The target was a DUF1871 family protein from Acidobacteriota.

Target sequence: MMDKGESRQIRVQIRHVLLDVWDPIGVKDVPNAQDEYDSYIGRVYELLMGNSPDRELAEYLFAVVRDDMGLDGAKISDMNATVKALREIQIIPVDSN

Starting minibinder sequence: PPPSPEARRFARQLLDVAERAYRVGLAELLRRLAEGEDPEEAERRFRKMLKIVDRLIRKAARVLQ

Predicted complex (target, then binder):
């Protein structure tokens, strides 16, 4: 059973992957812009937890770059490294008090 | 009180990435228009980037307060 602490830890890891691997705007090293991709975490979480195929996750990330950021230079295959990193996220149990 | 040197440094970082994002967005807009793509669609996509640029600029303003 997934609790809110476990969900939050997965979402934090998603945030880190989006900043470190994906980062289409180039904000990973800008301290006050580390929340730039936070609005996409929820959908990525849903796709990961729903066992969606890698293609569906790649298509979502590509669509965000194209449609939400207005950038034409990306290809769907450019999302593969990010999808691989997202699939490697570990569930880290949160200790109960 | 005036912004600290650290706050000015953070604001500069935000404004630098905002400027880079703006330049990329404008270059894509100009390319789309030169290639004869639908001007309304090209403008709409540029406005998506401008929303991001505006957010980064507003963050810089907040850091300086």
């Amino acid at each position: 059973m997934m609790d809110k602490g476990e969900s939050r830890q997965i979402r934090v890891q998603i945030r880190h992957v989006l900043l470190d691997v994906w980062d289409p705007i180039g904000v990973k090293d800008v301290p006050n812009a580390q929340d730039e991709y936070d609005s996409y975490i929820g959908r990525v979480y849903e796709l990961l937890m729903g066992n969606s195929p890698d293609r569906e996750l790649a298509e979502y990330l590509f669509a965000v770059v194209r449609d939400d950021m207005g950038l034409d230079g990306a290809k769907i295959s450019d999302m593969n490294a990010t999808v691989k990193a997202l699939r490697e996220i570990q569930i880290i149990p949160v200790d109960s008090n | 009180p005036p912004p600290s040197p650290e706050a000015r440094r953070f604001a500069r970082q935000l404004l630098d990435v905002a400027e880079r994002a703006y330049r990329v967005g404008l270059a894509e807009l100009l390319r789309r228009l030169a290639e004869g793509e639908d001007p309304e669609e090209a403008e709409r996509r540029f406005r998506k980037m401008l929303k991001i640029v505006d957010r980064l600029i507003r963050k810089a303003a907040r850091v300086l307060q």

All structures here were modeled, and every effect on binding is a prediction rather than a measurement.

## Candidate 1: M49Q

M49Q, in the binder's second helix, was predicted to weaken binding greatly. Methionine had rested against target I25 and L71. Glutamine still reached L71 and hydrogen-bonded to the target G70 backbone, but left I25, while binder V17 lost target V27 and V30. The hydrogen bond apparently could not repay the lost nonpolar contact. The starting design remained the parent sequence.

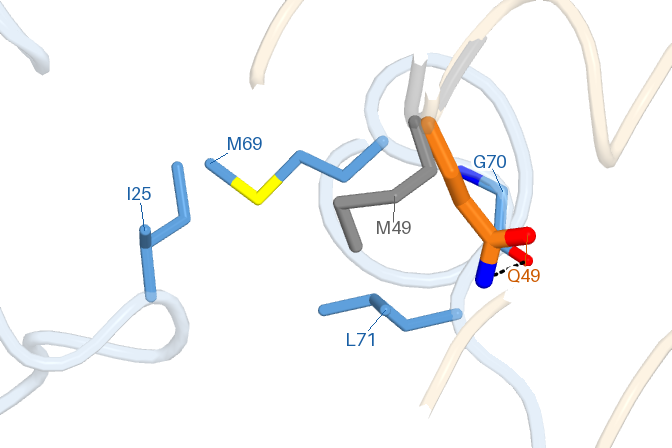
M49Q is shown with the old side chain in gray, the new one in orange, and target I25, M69, G70 and L71 in blue. Throughout, dashed lines are the polar contacts of just the one model drawn; the description keeps to bonds found in a majority of the models.

## Candidate 2: R20N+E28L

The first-helix pair R20N+E28L left predicted binding about the same and was not kept. Binder R20 lost its hydrogen bond to the target G26 backbone. Leucine at 28 stayed against target L71 and D72 but gave up glutamate's bond to the D72 backbone. Binder R45 gained a salt bridge to D72, which may have offset these losses.

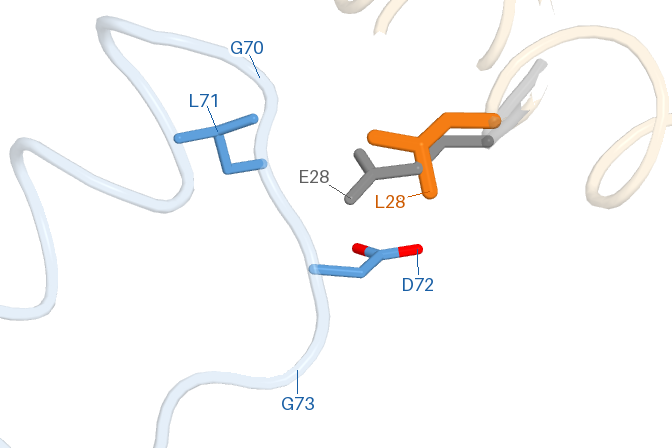
E28L is shown beside target G70, L71, D72 and G73.

## Candidate 3: R20E+K48V

The calculation strongly disfavored R20E+K48V. Glutamate at 20 lost the bond to target G26, while valine at 48 settled against target D68 and M69, which lysine had only grazed. Losing that bond had been tolerated in candidate 2, so a likelier cause was the binder's reduced positive charge opposite an acidic surface. Neither substitution was tested alone or retained.

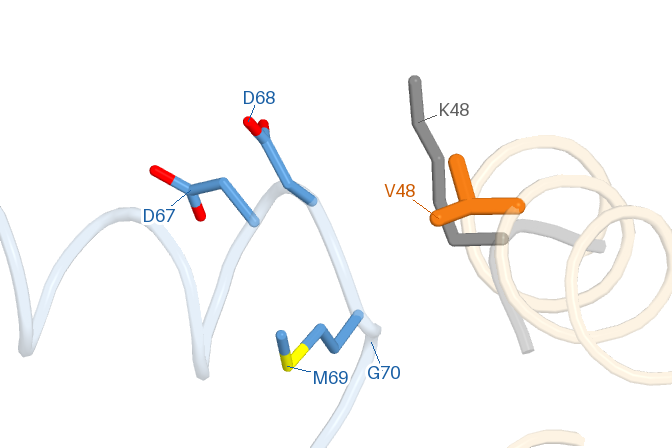
K48V is shown with target D67, D68, M69 and G70.

## Candidate 4: A21N

A21N was computed to be favorable. Alanine, in the first helix, had made no lasting contact, whereas asparagine lay against target I25 and hydrogen-bonded to its backbone. Loops often leave backbone groups free to pair with a side-chain amide. This gain evidently outweighed binder V17 leaving target V27 and V30, and binder M49 leaving I25. The candidate became the parent sequence.

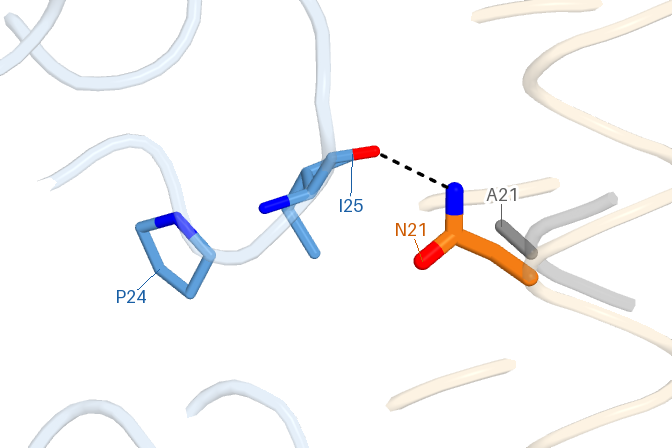
A21N is shown next to target P24 and I25.

## Candidate 5: E37R

E37R was computed to be roughly neutral and was not adopted. Neither side chain at this binder loop position engaged the target consistently, which probably explained why a charge reversal mattered so little. Binder R45 lost its hydrogen bond to the target R66 backbone at no evident cost.

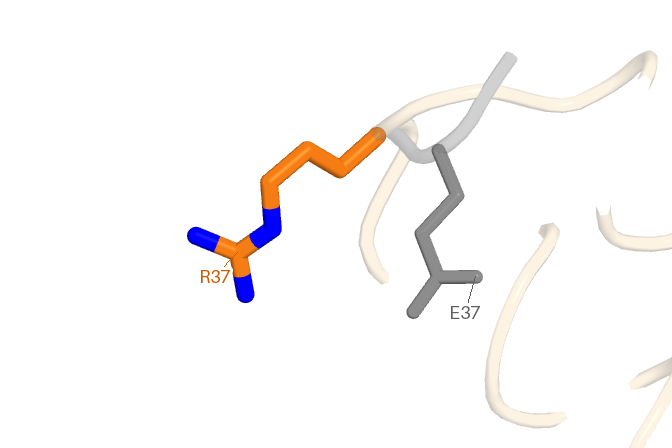
E37R is shown with no target residue near enough to draw.

## Candidate 6: F10I+V17E+K48R

F10I+V17E+K48R was a poorer predicted binder, so the parent sequence stood. Isoleucine at 10 kept target P31 and added N32, which binder L14 lost. Arginine at 48 added a hydrogen bond to the target D67 backbone. Glutamate at 17, however, only skimmed target I25, where valine had rested. Placing a charge beside that hydrophobic residue was a plausible cause, though it was not isolated.

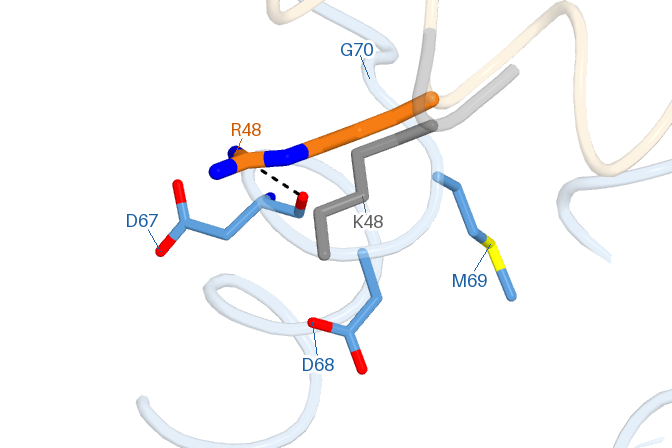
K48R is shown alongside target D67, D68, M69 and G70.

## Candidate 7: I52A

I52A was predicted to weaken binding sharply and was discarded. From the second helix, isoleucine had touched both target I25 and M69, bridging hydrophobic residues far apart in sequence. Alanine lost M69 and scarcely reached I25. Because it was the only substitution, the result suggested that nonpolar bulk here was central to the interface.

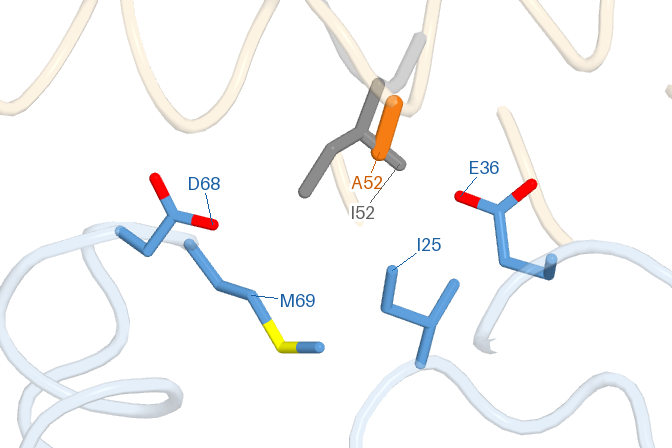
I52A is shown among target I25, E36, D68 and M69.

## Candidate 8: F10D+R45H

F10D+R45H was favored by the calculation and became the parent sequence. Binder R45 had formed a salt bridge with target D67 and bonded to the target R66 backbone, but lay near R66's positive charge. Histidine instead hydrogen-bonded to target D72 and the G70 backbone. Aspartate at 10 largely gave up phenylalanine's contact with target P31. Relieved repulsion and new bonds at 45 offered an explanation, although the two substitutions were not separated.

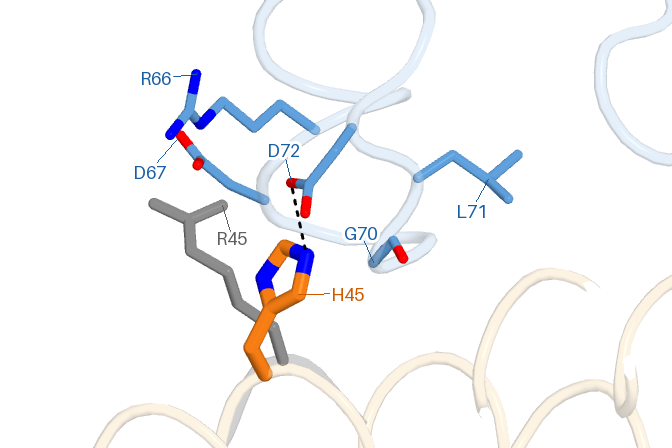
R45H is shown with target R66, D67, G70, L71 and D72.

## Candidate 9: E28M+I52L+K59Y

E28M+I52L+K59Y was computed to be highly unfavorable and was dropped. The complex could not be modeled reliably, so no new contacts could explain the result. In the parent sequence, binder E28 had bonded to the target D72 backbone, I52 had met target I25 and M69, and K59 had formed salt bridges with target D35 and E36. Disturbing any of these might have contributed.

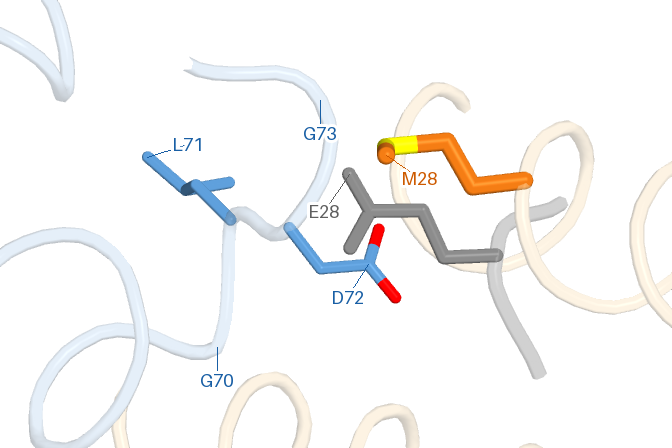
E28M is shown near target G70, L71, D72 and G73.

## Candidate 10: R32K+I52V+V63E

The calculation disfavored R32K+I52V+V63E, leaving the parent sequence unchanged. Lysine preserved the salt bridge to target D72, valine still touched target I25 and M69, and glutamate added a hydrogen bond to target N32. These local contacts did not explain the decline. Elsewhere, binder L14 lost N32 and binder H45 lost its bond to D72, which may have mattered.

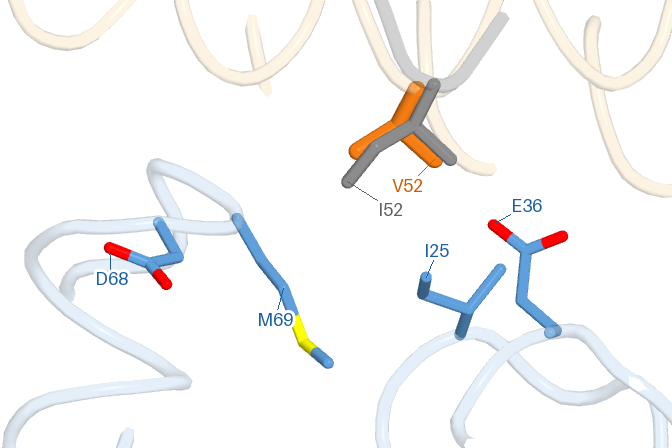
I52V is shown with target I25, E36, D68 and M69.

## Candidate 11: R20V+K59N+V63T

R20V+K59N+V63T was predicted to weaken binding and was set aside. Binder R20 had little contact left to lose, and threonine at 63 exchanged packing against target N32 for a hydrogen bond. The clearest loss was at 59, where short, neutral asparagine could not replace lysine's salt bridges to target D35 and E36. That acidic pair probably preferred a positive partner, though K59N was not tested alone.

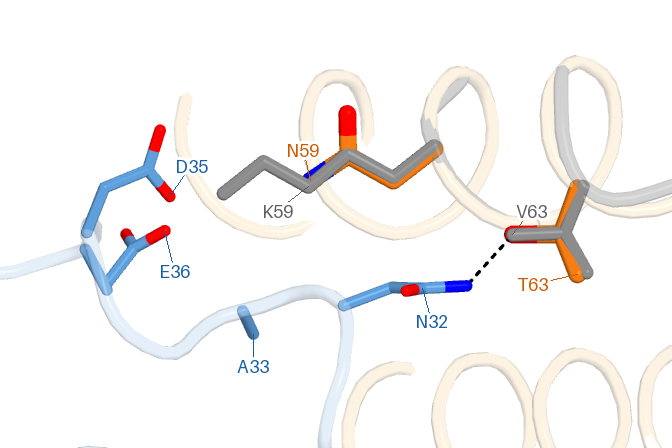
K59N and V63T are shown beside target N32, A33, D35 and E36.

## Candidate 12: Q13A+E28Q+H45P

Q13A+E28Q+H45P was a better predicted binder and became the parent sequence. Glutamine at 28 kept the bond to the target D72 backbone, added one to the G70 backbone, and removed a negative charge beside D72. Alanine at 13 surrendered a bond to the target D29 backbone, and proline at 45 lost histidine's hydrogen bonds while staying against G70. Binder V17 also regained target V27. E28Q was the most plausible source of the gain, but the result belonged to the whole set.

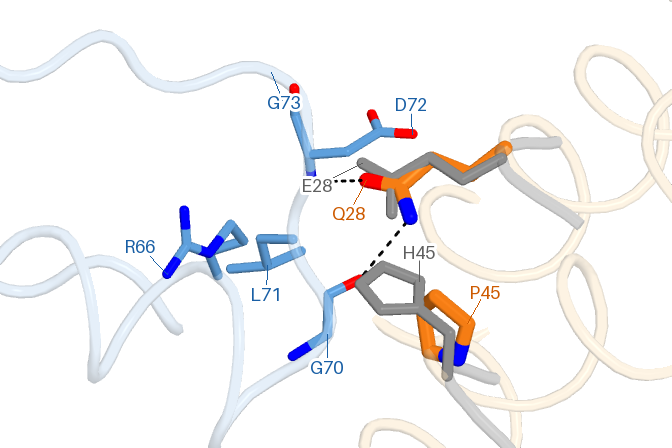
E28Q and H45P are shown with target R66, G70, L71, D72 and G73.

## Candidate 13: Q28R

Q28R was computed to be unfavorable, and glutamine was retained. Arginine formed a salt bridge with target D72 but lost the backbone bonds to target G70 and D72, along with the contact with L71. Binder R31 and R32 already paired with D72, so another positive charge probably added less than glutamine's fit to the loop had provided.

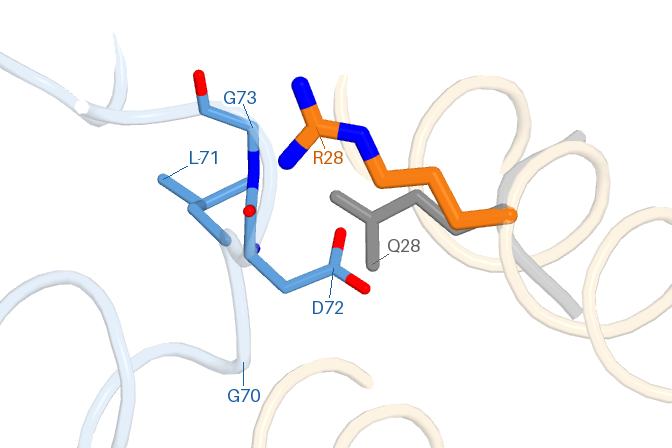
Q28R is shown next to target G70, L71, D72 and G73.

## Candidate 14: N21F

N21F made little difference to predicted binding and was not carried forward. Phenylalanine lost the hydrogen bond to the target I25 backbone but lay against both I25 and target L71, while binder V17 lost target I25 and V27. The larger nonpolar surface seemingly made up for these losses, allowing very different side chains to serve about equally.

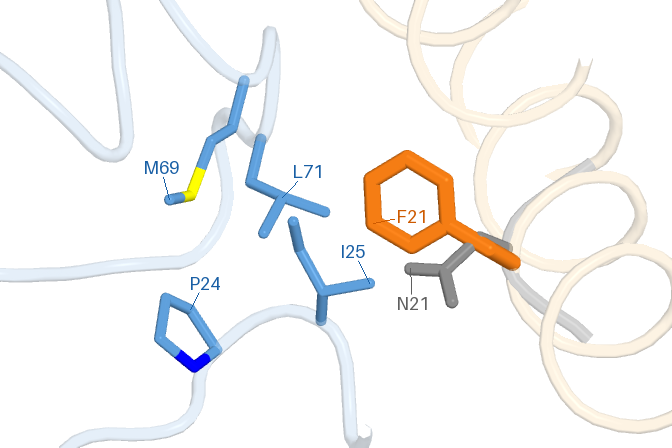
N21F is shown among target P24, I25, M69 and L71.

## Candidate 15: V17I+N21P+I52L

V17I+N21P+I52L was a far poorer predicted binder and was rejected. The new residues at 17 and 52 kept their target partners. Proline at 21 lost the hold on target I25, and binder Q28 lost target L71 and its bond to G70. Lacking a backbone amide hydrogen, proline may have distorted the first helix here. I52L had also appeared in the strongly disfavored candidate 9, however, so it could not be cleared.

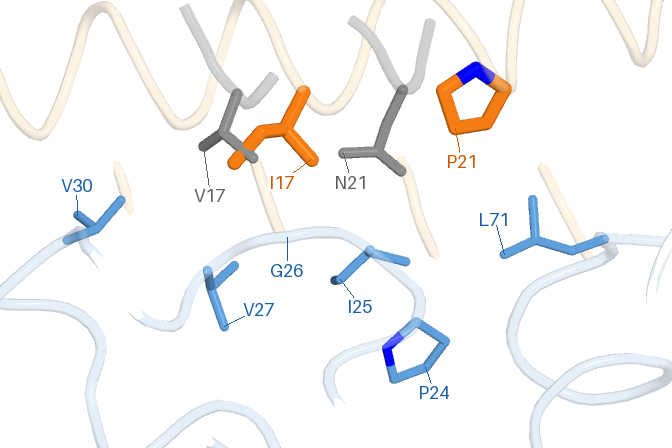
V17I and N21P are shown with target P24, I25, G26, V27, V30 and L71.

## Candidate 16: L14F+N21T+R32L

L14F+N21T+R32L was disfavored by the calculation and was not kept. Phenylalanine at 14 added target A33 to the contacts with V30 and N32. Threonine at 21 only brushed target I25, offering neither asparagine's hydrogen bond nor an aromatic ring's reach, and leucine at 32 lost the salt bridge to target D72. These losses presumably outweighed the gains, which included bonds from binder R20 to the target I25 and G26 backbone.

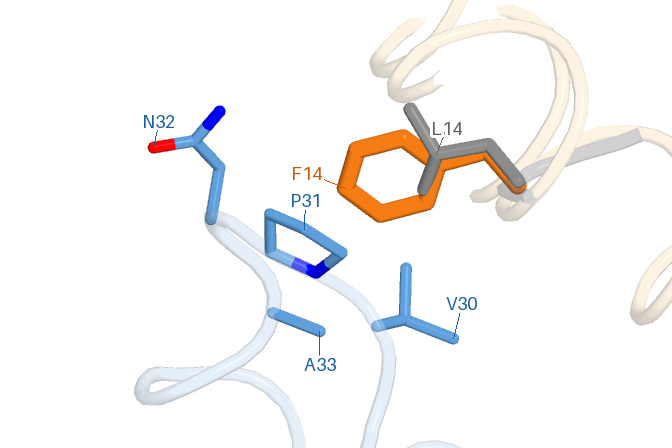
L14F is shown beside target V30, P31, N32 and A33.

## Candidate 17: R55N

With R55N, predicted binding was essentially unchanged, and the parent sequence stayed. Arginine's salt bridge to target E36 disappeared, and asparagine hardly reached that residue. Binder K59 still paired with E36, which may have made the bridge from 55 dispensable.

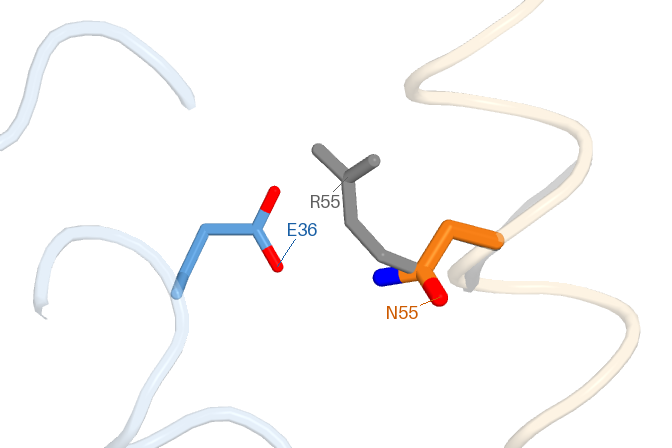
R55N is shown with target E36.

## The resulting design

Candidate 12 was the best design overall and a far better predicted binder than the start, with a confidently modeled interface. It carried F10D+Q13A+A21N+E28Q+R45P, position 45 having passed through histidine.

Final sequence: PPPSPEARRDARALLDVAERNYRVGLAQLLRRLAEGEDPEEAERPFRKMLKIVDRLIRKAARVLQ

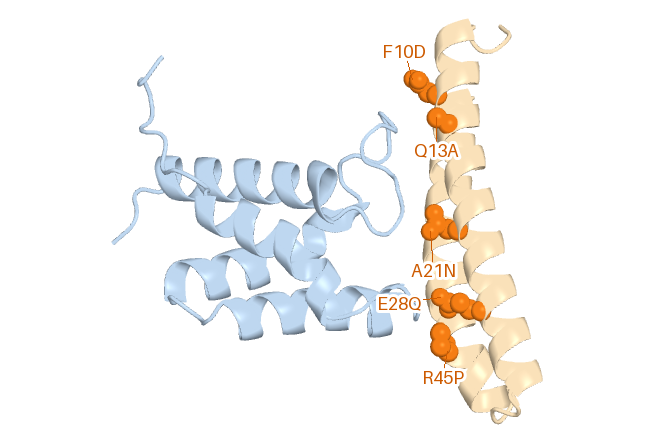
The final complex is shown with the target in pale blue, the binder in pale orange, and side chains that differ from the start as orange spheres.

## What the predictions favored

The predictions favored a hydrophobic center, with binder I52 against target I25 and M69, and binder M49 against target L71. Shrinking the former to alanine or making the latter polar was each very costly. Nonpolar binder L14, V17 and V63 lined the target loop from I25 to N32, although none was tested alone.

Around this center, the calculation favored neutral amides that bonded to loop backbone: binder N21 to target I25, and binder Q28 to target G70 and D72. Phenylalanine served about as well at 21. Positive side chains appeared useful at binder 31 and 32, facing target D72, and at 59, facing target D35 and E36, though this rested on contacts and combined substitutions. Binder positions 37 and 55 tolerated the changes tried.

Beyond protecting the center, the predictions argued against arginine at binder 28, despite its salt bridge. More tentatively, they argued against acidic residues at binder 17, 20 and 28, proline or threonine at 21, valine or leucine at 52, and a positive charge at 45 beside target R66.